# Tuning an antibody against cerato-platanin

The starting design is an antibody Fv that sits across the strands and loops of cerato-platanin, a protein from Fomitopsidaceae fungi. Every structure and outcome here comes from computation, and none has been measured.

Target sequence: MRVSVLSSLTALAMSTLVFAQITPPIYDEVSFSSKYTDTNASVDTLTCGDQLAAEGYATVGAIPGNIAGFANITSADSSLCGKCYVLEYAGAFLTVRVVDTAGDGFVVTKGAYETLTGNQTPIPPSVDARVLEGPTSC

Starting design: VH: EVQLVESGGGLVQPGGSLRLSCAASGFTSSISRNHWVRQAPGKGLEWVASIIAKYGITYYADSVKGRFTISADTSKNTAYLQMNSLRAEDTAVYYCARTEISGGAPNSLDYWGQGTLVTVSS VL: DIQMTQSPSSLSASVGDRVTITCRASQSTGNNLAWYQQKPGKAPKLLIYSSSKLESGVPSRFSGSRSGTDFTLTISSLQPEDFATYYCQQGFGGVFTFGEGTKVEIK

Backbone model:
């Protein structure tokens, strides 16, 4: 009975979701930049600047949360603008709001990067972080 | 009041199985890590396993990989340790511990239960 | 796994003494190191996290410091309630390792 076997396999796969990760983890590169340290900079300097201004944020420092550039933001009207991602590296967690393009992966502030990497010395130039959630509303 | 309560310890023969439970209460954090740490009689602390239940992420000490399985039931705020193929060297007090990840110390053990004894003996 | 070499294994001291306990990591952990106190028959208690940060409710006579892969717990003036066993612990990479412990005894 071919249908009975398929039903059993489907039920078994569903029953294991509660206790184990059944999909491969998603990783992306995380690096840091000084670009976001000028909290008085206009949001017009960011790829998502028009959307941020429409939400009432005039400056980089007014944007809530840990902001980041993200390579998948390719234009000012990207649906990713303002969305949040949860990143994990080495047991540490960081939630970022993506507001800008980047050359590769996520680009965060040095302070956020140090939170994620545990203040390693020397500071690695980049890390591969697990992407646990996103894009989501913040 | 925050609380961790272990249960399920006891006497078991070598090769046997046992399931430990850790019930958590009074915690408000959205992301936490639940751990098992053991201490053999007269010995130091040994971390065994941890889980971040929200994401299903698990970690194991090399000494228990393939024999122990950590799991969680978020609806009951309870973590479990399934211990199979038990050996005499698994005899220890098993502590449940918890890390409040959003609290700024993601790699430390903020909260501890009082422990449950597992004895593996013929 | 990252090995933690803790020293000494035991020491004897008097009330009022300055006590120093060290841990060395076999490779870099950054500041991801914690210190715990354990009294007989009790669960461990967190003292110091992130190498040097004092846990809430822990007396200021406890301090932690880091130099590279070497970590130090200091008790500036030992009190009667400080006679216990102390452990360091690293957690980089989500895999946790304890030092072997240091028993602090009354001289």
């Amino acid at each position: 009975m071919r249908v009975s076997v398929l039903s059993s396999l489907t039920a078994l796969a569903m029953s294991t979701l509660v206790f184990a990760q059944i999909t491969p983890p998603i990783y992306d590169e995380v690096s840091f930049s000084s670009k976001y340290t000028d909290t008085n900079a206009s949001v017009d300097t960011l790829t998502c600047g028009d959307q941020l201004a429409a939400e009432g944020y005039a400056t980089v420092g007014a944007i809530p949360g840990n902001i980041a550039g993200f390579a998948n933001i390719t234009s000012a009207d990207s649906s990713l603008c303002g969305k949040c991602y949860v990143l994990e590296y080495a047991g540490a967690f960081l939630t970022v709001r993506v507001v800008d393009t980047a050359g590769d992966g996520f680009v965060v502030t040095k302070g956020a990067y140090e939170t994620l990497t545990g203040n390693q010395t020397p500071i690695p130039p980049s890390v591969d972080a697990r992407v646990l959630e996103g894009p989501t509303s913040c | 009041e925050v609380q961790l309560v272990e249960s399920g310890g006891g006497l078991v023969q070598p090769g046997g199985s046992l399931r430990l439970s850790c019930a958590a209460s009074g915690f408000t954090s959205s992301i936490s890590r639940n751990h098992w740490v053991r201490q053999a009689p007269g010995k130091g602390l040994e971390w065994v396993a941890s889980i971040i239940a929200k994401y299903g992420i698990t970690y194991y000490a090399d000494s228990v990989k393939g024999r122990f399985t950590i799991s969680a039931d978020t609806s009951k705020n309870t973590a479990y340790l399934q211990m199979n193929s038990l050996r005499a060297e698994d005899t220890a007090v098993y502590y449940c511990a918890r890390t409040e990840i959003s609290g700024g110390a993601p790699n430390s053990l903020d909260y501890w239960g009082q422990g449950t004894l597992v004895t593996v003996s013929s | 796994d990252i090995q933690m070499t803790q020293s000494p294994s035991s020491l004897s001291a008097s009330v009022g003494d300055r006590v120093t306990i060290t841990c060395r990591a076999s490779q870099s952990t950054g500041n991801n190191l914690a210190w715990y106190q354990q009294k007989p028959g009790k669960a461990p208690k967190l003292l110091i996290y992130s190498s040097s940060k004092l846990e809430s409710g822990v007396p200021s006579r406890f301090s932690g410091s880091r130099s590279g892969t070497d970590f130090t717990l200091t008790i500036s003036s030992l009190q009667p309630e400080d006679f216990a066993t102390y452990y360091c612990q690293q957690g980089f990479g989500g895999v946790f390792t304890f030092g072997e412990g240091t028993k602090v005894e009354i001289k």

Numbering runs sequentially along each chain. Heavy I52, Y55 and I101 gather around target F93, with heavy Y55 also reaching target L132 and E133, and heavy I57 lying against target R130 and L132. Light F92 rests on target Y89, A90 and Q120. Light G93 and N31 make backbone hydrogen bonds with target A90 and G118, respectively.

Each mutant is built on the best design so far, the incumbent, and compared with it.

## Heavy P106->A and light F92->I

Heavy P106 lies against target A92, while light F92 covers target Y89, A90 and Q120. Swapping them for alanine and isoleucine is computed to be strongly unfavorable, so the starting design stays.

The mutant cannot be placed reliably on the target. Losing the proline's rigidity, the aromatic ring or both could be responsible.

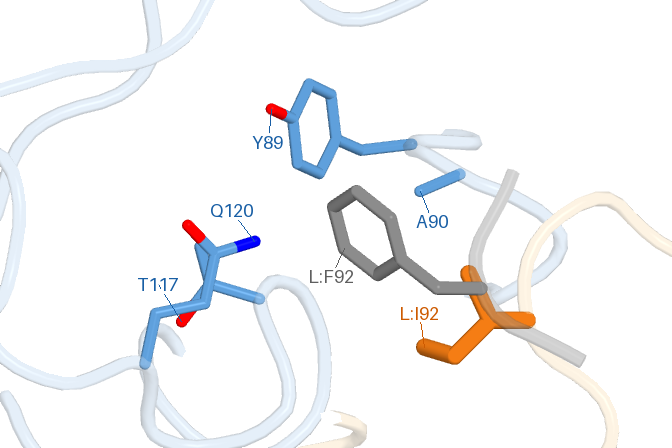
Light F92->I near target Y89, A90 and Q120, with the old side chain gray, the new one orange and target residues blue. These views use one predicted model apiece and draw its polar contacts as dashes; the text counts only contacts that most of the models share.

## Heavy K54->R and light N32->Y

Heavy K54, which grazes target E133, becomes arginine, and light N32, which grazes target G118, becomes tyrosine. The pair is expected to enhance affinity greatly, and both mutations carry forward.

The arginine forms a salt bridge with target E133. The tyrosine lies against target A92 and G118 and hydrogen-bonds to the backbone of target T115 and G118, around the end of a helix. Heavy I51, G56 and T58 also pick up the target's V18 to Q21 loop, while heavy R33 and P106 lose contacts. Both new side chains plausibly turn a near miss into a firm interaction, though their shares cannot be separated.

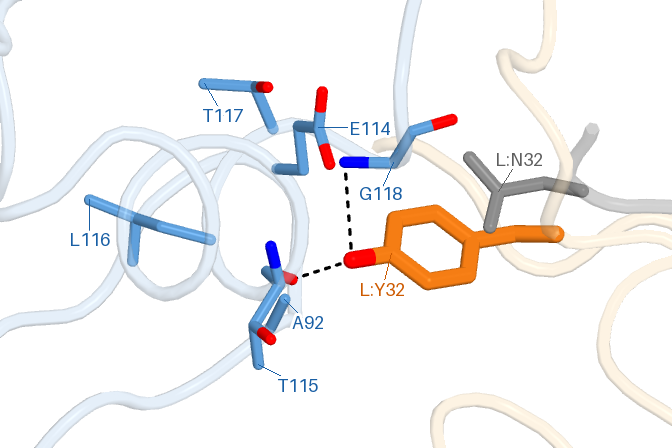
Light N32->Y beside target A92 and the stretch from E114 to G118.

## Heavy I31->V and light T29->I

Neither heavy I31, shortened to valine, nor light T29, changed to isoleucine, holds a steady contact with the target. This mutant is superior by the score and becomes the incumbent.

The valine remains out of contact and the isoleucine only brushes target Q120, so the contacts do not explain the gain.

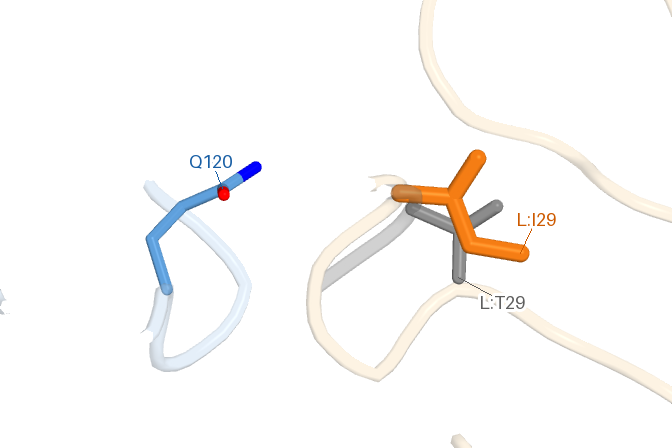
Light T29->I near target Q120.

## Light G30->S and F92->W

Serine replaces light G30, which skims target G118 and Q120, and tryptophan replaces light F92 over target Y89, A90 and Q120. Together they are expected to hurt, and neither is kept.

The serine contacts target G118 and hydrogen-bonds to the backbone of target T117, but the tryptophan misses target Q120. The pose shifts, and the heavy chain loses contacts with target V18 and F93. Extra bulk on the light side may be tilting the antibody.

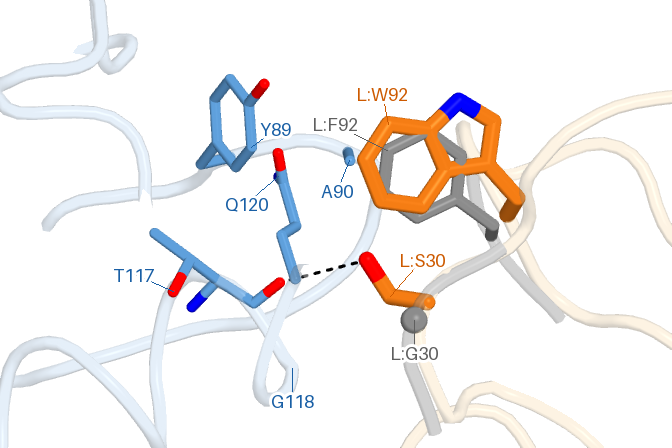
Light F92->W and G30->S near target Y89, A90, T117, G118 and Q120, with the old binder laid onto the new pose.

## Heavy A53->E and I57->L

Heavy A53 sits against target V18, and heavy I57 against target L132. Changing them to glutamate and leucine is computed to be unfavorable, and the incumbent stands.

The glutamate finds no steady partner, and the leucine just reaches target R130. The antibody shifts, shedding other contacts with target V18, A20 and Q21. A charge probably fits poorly beside a valine, though the leucine's different branching could also matter.

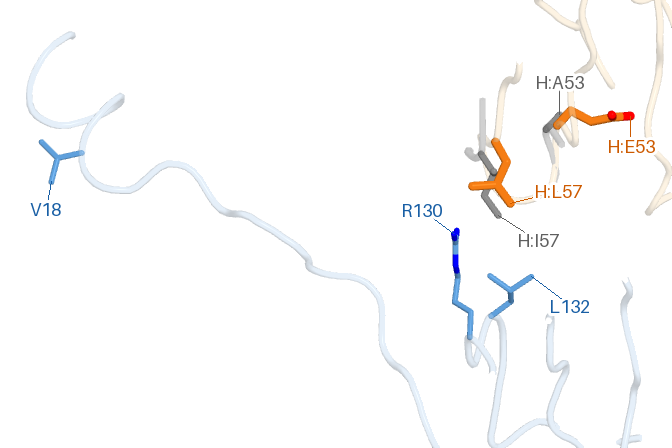
Heavy I57->L and A53->E with target V18, R130 and L132.

## Heavy S102->F

Heavy S102, in CDR-H3, has no lasting contact with the target. Phenylalanine here is expected to enhance affinity, and it joins the incumbent.

The ring settles against V86 on a target strand. This lone mutation earns the credit, most likely by covering hydrophobic surface that serine could not reach.

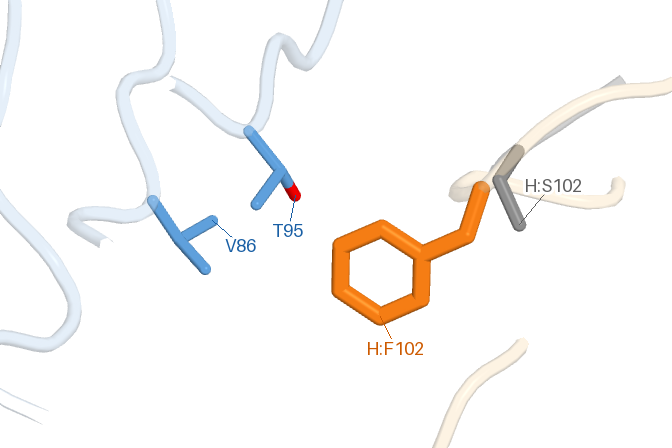
Heavy S102->F beside target V86 and T95.

## Heavy N107->F

Phenylalanine next replaces heavy N107, which lightly touches target A90, G91 and A92. The result is inferior by the score and is set aside.

The ring presses against target G91 and A92, but light F92 leaves target Y89 and heavy T58 leaves target A20. Light Y32 also trades its backbone hydrogen bond from target T115 to L116. The larger side chain seems to gain its contacts at the expense of existing ones.

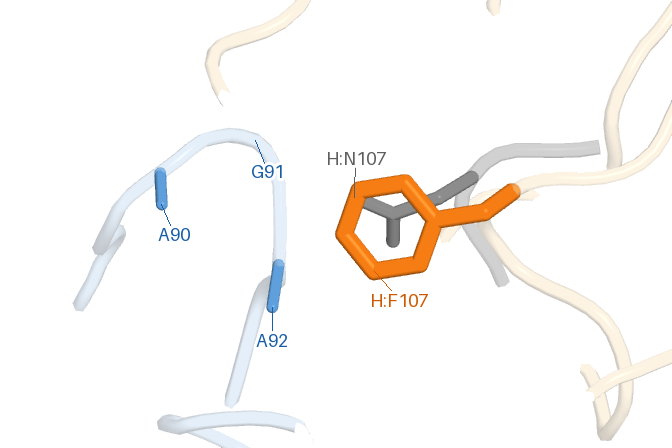
Heavy N107->F at target A90, G91 and A92.

## Heavy T58->I and N107->F

The same phenylalanine, near target A90 to A92, now comes with isoleucine in place of heavy T58, which contacts target A20. The combination is expected to reduce affinity and is dropped.

The ring again meets target G91 and A92, while the isoleucine has no stable partner. Heavy I57 gains target F93, but contacts with target V18, F19 and Q21 disappear, suggesting a looser hold on that loop.

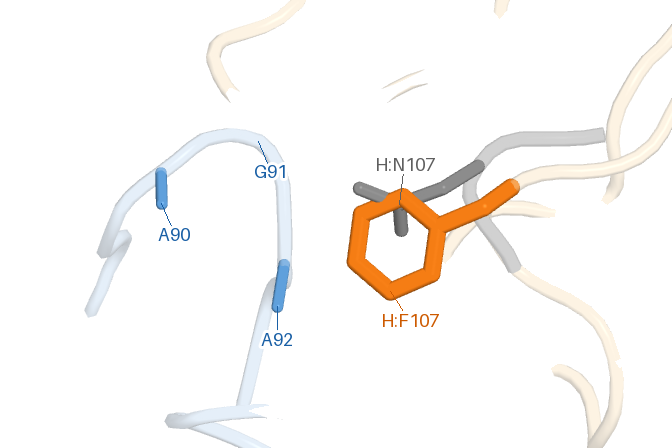
Heavy N107->F in this double mutant, with target A90, G91 and A92.

## Heavy N107->F and light K53->S

Here the phenylalanine at heavy 107 is paired with serine at light K53, a residue with no steady target contact. This too is computed to be unfavorable, leaving the incumbent in place.

The serine stays out of contact. The ring again lies on target G91 and A92, and light F92 loses target Y89. All these heavy N107->F mutants fall short, which suggests the site has little room for a ring.

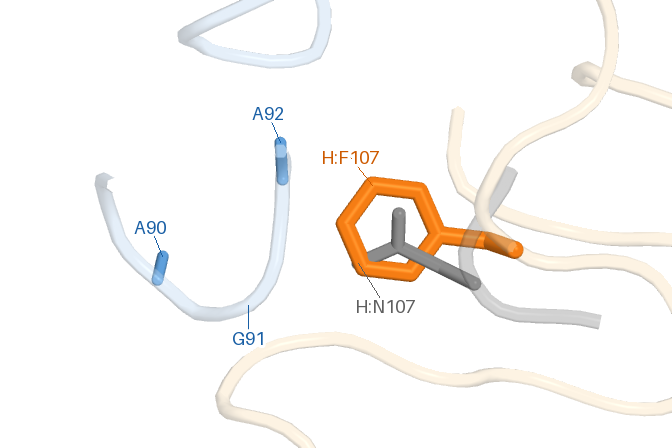
Heavy N107->F alongside target A90, G91 and A92.

## Light N31->Y and Y32->L

Light N31, which contacts target G118, becomes tyrosine. Light Y32, which spans target A92, T115 and G118, becomes leucine. The exchange is expected to hurt and is not adopted.

The new tyrosine keeps the backbone hydrogen bond to target G118 and adds contact with target N119. The leucine retains only its packing against target G118. With no hydroxyl, it cannot replace the old tyrosine's hydrogen bonds, which is the likelier source of the loss.

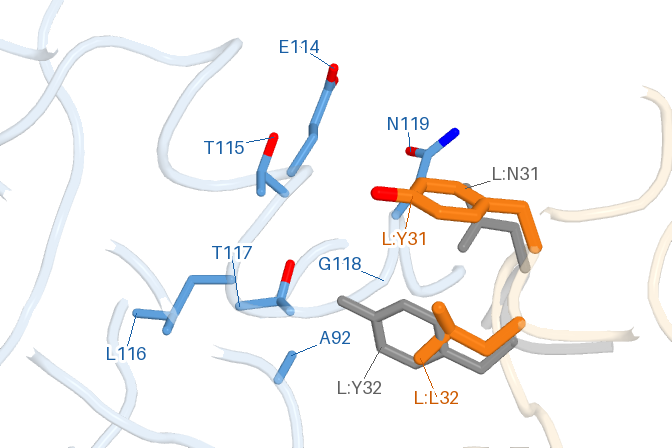
Light Y32->L and N31->Y with target A92 and E114 through N119.

## Heavy S29->F

Heavy S29, in CDR-H1, makes no steady contact with the target. Phenylalanine is computed to be about neutral, and the incumbent keeps its serine.

The ring finds no partner either, and presumably adds little because it has no target surface to cover.

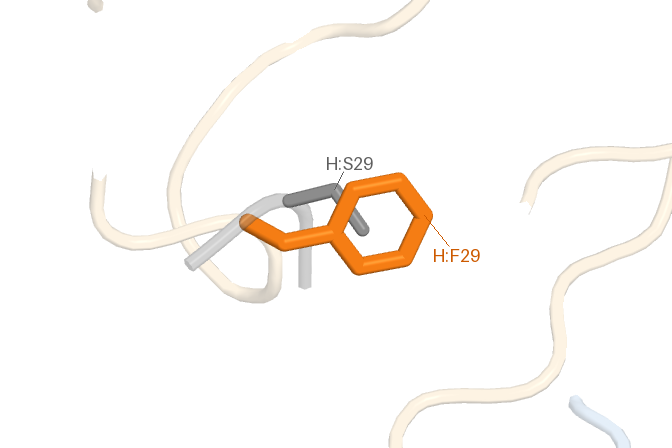
Heavy S29->F, with no target residue close enough to draw.

## Light S28->R and F92->T

Arginine replaces light S28, which hydrogen-bonds to target Q120, and threonine replaces light F92 at target Y89, A90 and Q120. By the score, the mutant is far inferior, and it is discarded.

The arginine only skims target T121 and P122, and the threonine hardly reaches target A90. Light N31 also loses its packing with target G118. Giving up both the hydrogen bond and the ring's broad surface probably explains the drop.

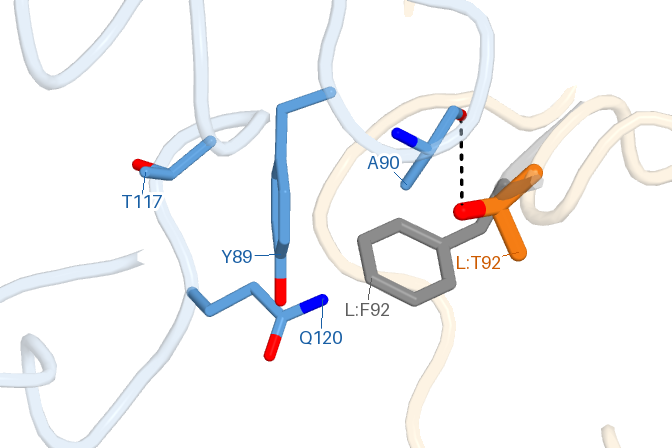
Light F92->T near target Y89, A90, T117 and Q120.

## Heavy F102->Y and light G30->F

Heavy F102, against target V86, gains a hydroxyl, while light G30, at the edge of target G118, N119 and Q120, gains a ring. A large reduction in affinity is expected, so neither is retained.

The tyrosine contacts target V86 and T95, and the phenylalanine meets target Q120. Yet heavy-chain contacts with target V18, A20 and Q21 are lost. Either addition might disturb how the antibody seats.

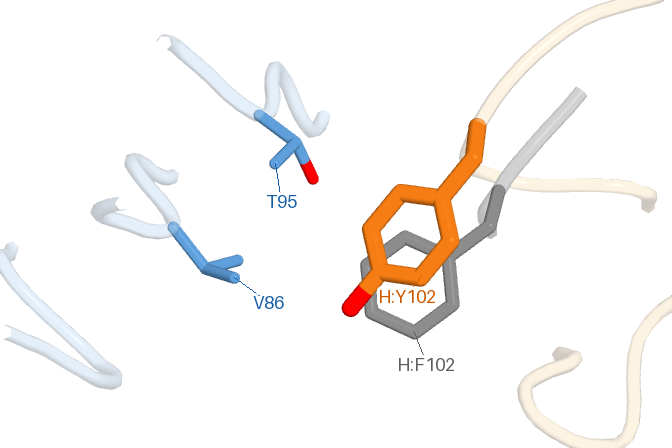
Heavy F102->Y beside target V86 and T95.

## Heavy T58->I

Heavy T58, resting on target A20, now changes to isoleucine by itself. Affinity is expected to stay about the same, and the threonine remains.

Contacts with target V18, A20 and Q21 are lost, but heavy I57 now leans on target R130 and heavy Y59 hydrogen-bonds to it. These changes may cancel out. The result also points to heavy N107->F as the liability in their earlier pairing.

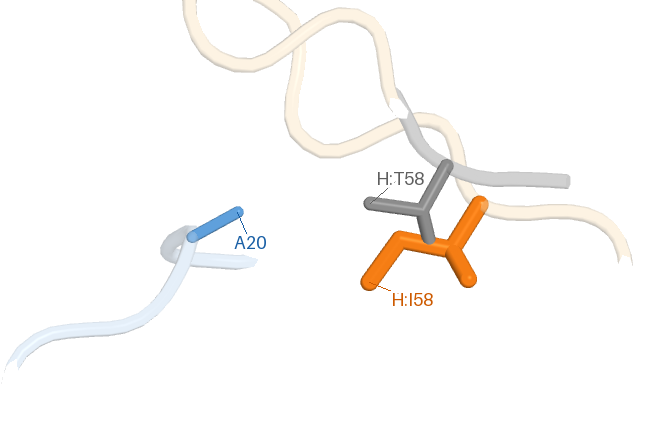
Heavy T58->I near target A20.

## Light G30->N and F92->T

Light G30, bordering target G118 to Q120, becomes asparagine, and light F92, over target Y89, A90 and Q120, becomes threonine. The pair is computed to be highly unfavorable, and the incumbent holds.

The asparagine contacts target G118 and Q120 and hydrogen-bonds to the backbone of target T117. The threonine only grazes target A90, and heavy Y55 loses target F93. Both mutants carrying light F92->T fall steeply, which implicates the missing ring without isolating it.

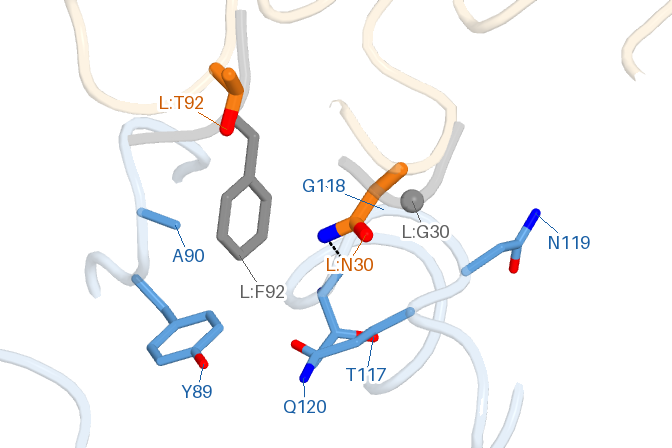
Light G30->N and F92->T with target Y89, A90 and T117 through Q120.

## Heavy Y55->F and light G30->L

Heavy Y55 lies across target F93, L132 and E133 and hydrogen-bonds to that glutamate. It loses its hydroxyl, while light G30, beside target G118 to Q120, becomes leucine. This is expected to hurt considerably and is not carried forward.

The phenylalanine keeps the packing and adds target V86, but the hydrogen bond is gone. The leucine meets target Q120, while light R66 loses its bond to the backbone of target N119 and light F92 leaves target Y89. The missing hydroxyl and crowding at light 30 are both plausible causes.

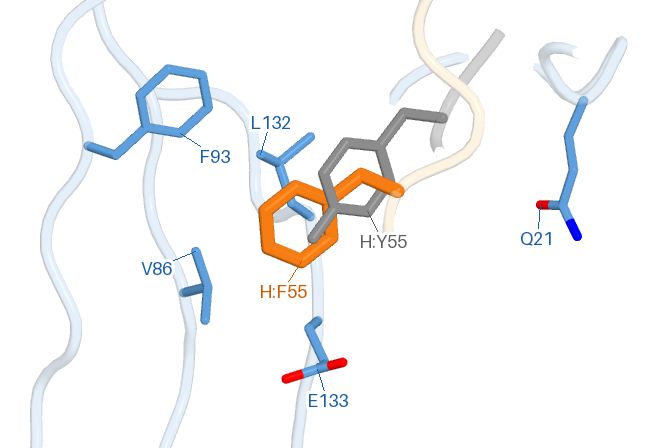
Heavy Y55->F among target Q21, V86, F93, L132 and E133.

## Heavy Y55->Q

In a single mutation, glutamine replaces heavy Y55 at target F93, L132 and E133. It is expected to reduce affinity sharply, so the tyrosine stays.

The glutamine contacts target L132 and hydrogen-bonds to its backbone, but lets go of target F93 and E133. The pose shifts, reshuffling other heavy-chain contacts. A flexible amide apparently cannot stand in for a flat ring tipped with a hydroxyl.

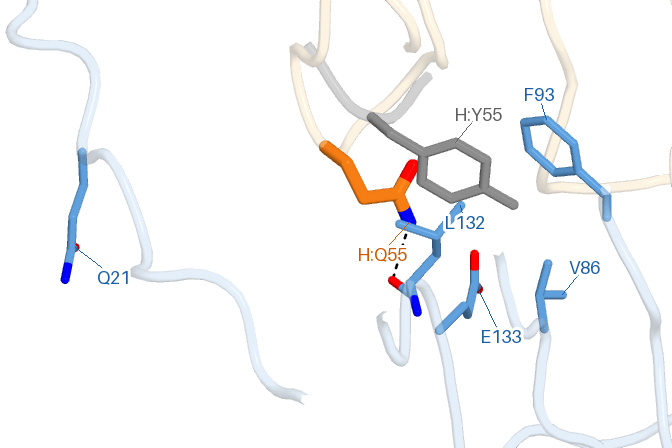
Heavy Y55->Q among target Q21, V86, F93, L132 and E133.

## The final design

The best design carries heavy I31->V, K54->R and S102->F with light T29->I and N32->Y. It is far superior to the start by the score, and its interface is predicted with confidence.

Final sequence: VH: EVQLVESGGGLVQPGGSLRLSCAASGFTSSVSRNHWVRQAPGKGLEWVASIIARYGITYYADSVKGRFTISADTSKNTAYLQMNSLRAEDTAVYYCARTEIFGGAPNSLDYWGQGTLVTVSS VL: DIQMTQSPSSLSASVGDRVTITCRASQSIGNYLAWYQQKPGKAPKLLIYSSSKLESGVPSRFSGSRSGTDFTLTISSLQPEDFATYYCQQGFGGVFTFGEGTKVEIK

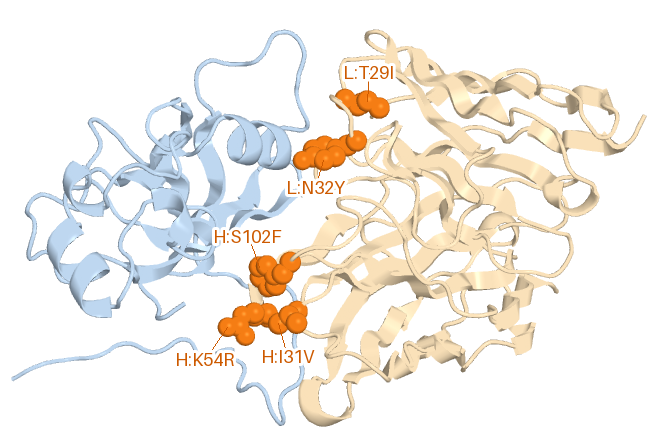
The final complex, with the target pale blue, the binder pale orange and side chains that differ from the start as orange spheres.

## What this target wants

On the heavy side, the predictions favor hydrophobic cover for the target's strands: heavy I52, Y55 and I101 around target F93, heavy I57 on target L132, and heavy F102 on target V86. Single mutations give the clearest support to the rings at heavy 55 and 102. At the edge of this patch, target E133 takes a salt bridge from heavy R54 and a hydrogen bond from heavy Y55. CDR-H2 and the heavy framework also hold the target's T16 to Q21 loop, although some of those contacts appear exchangeable.

On the light side, they favor phenylalanine at light 92 over target Y89, A90 and Q120, and tyrosine at light 32 to bond with the backbone at the helix end. Hydrogen bonds from light S28, N31 and G93 support this arrangement.

The predictions argue against phenylalanine at heavy 107 and glutamine at heavy 55. With less certainty, since these came only in paired mutations, they also disfavor a negative charge at heavy 53 and every tested replacement of light G30 or F92. Added bulk is favored where it reaches nearby target surface while leaving the main anchors seated.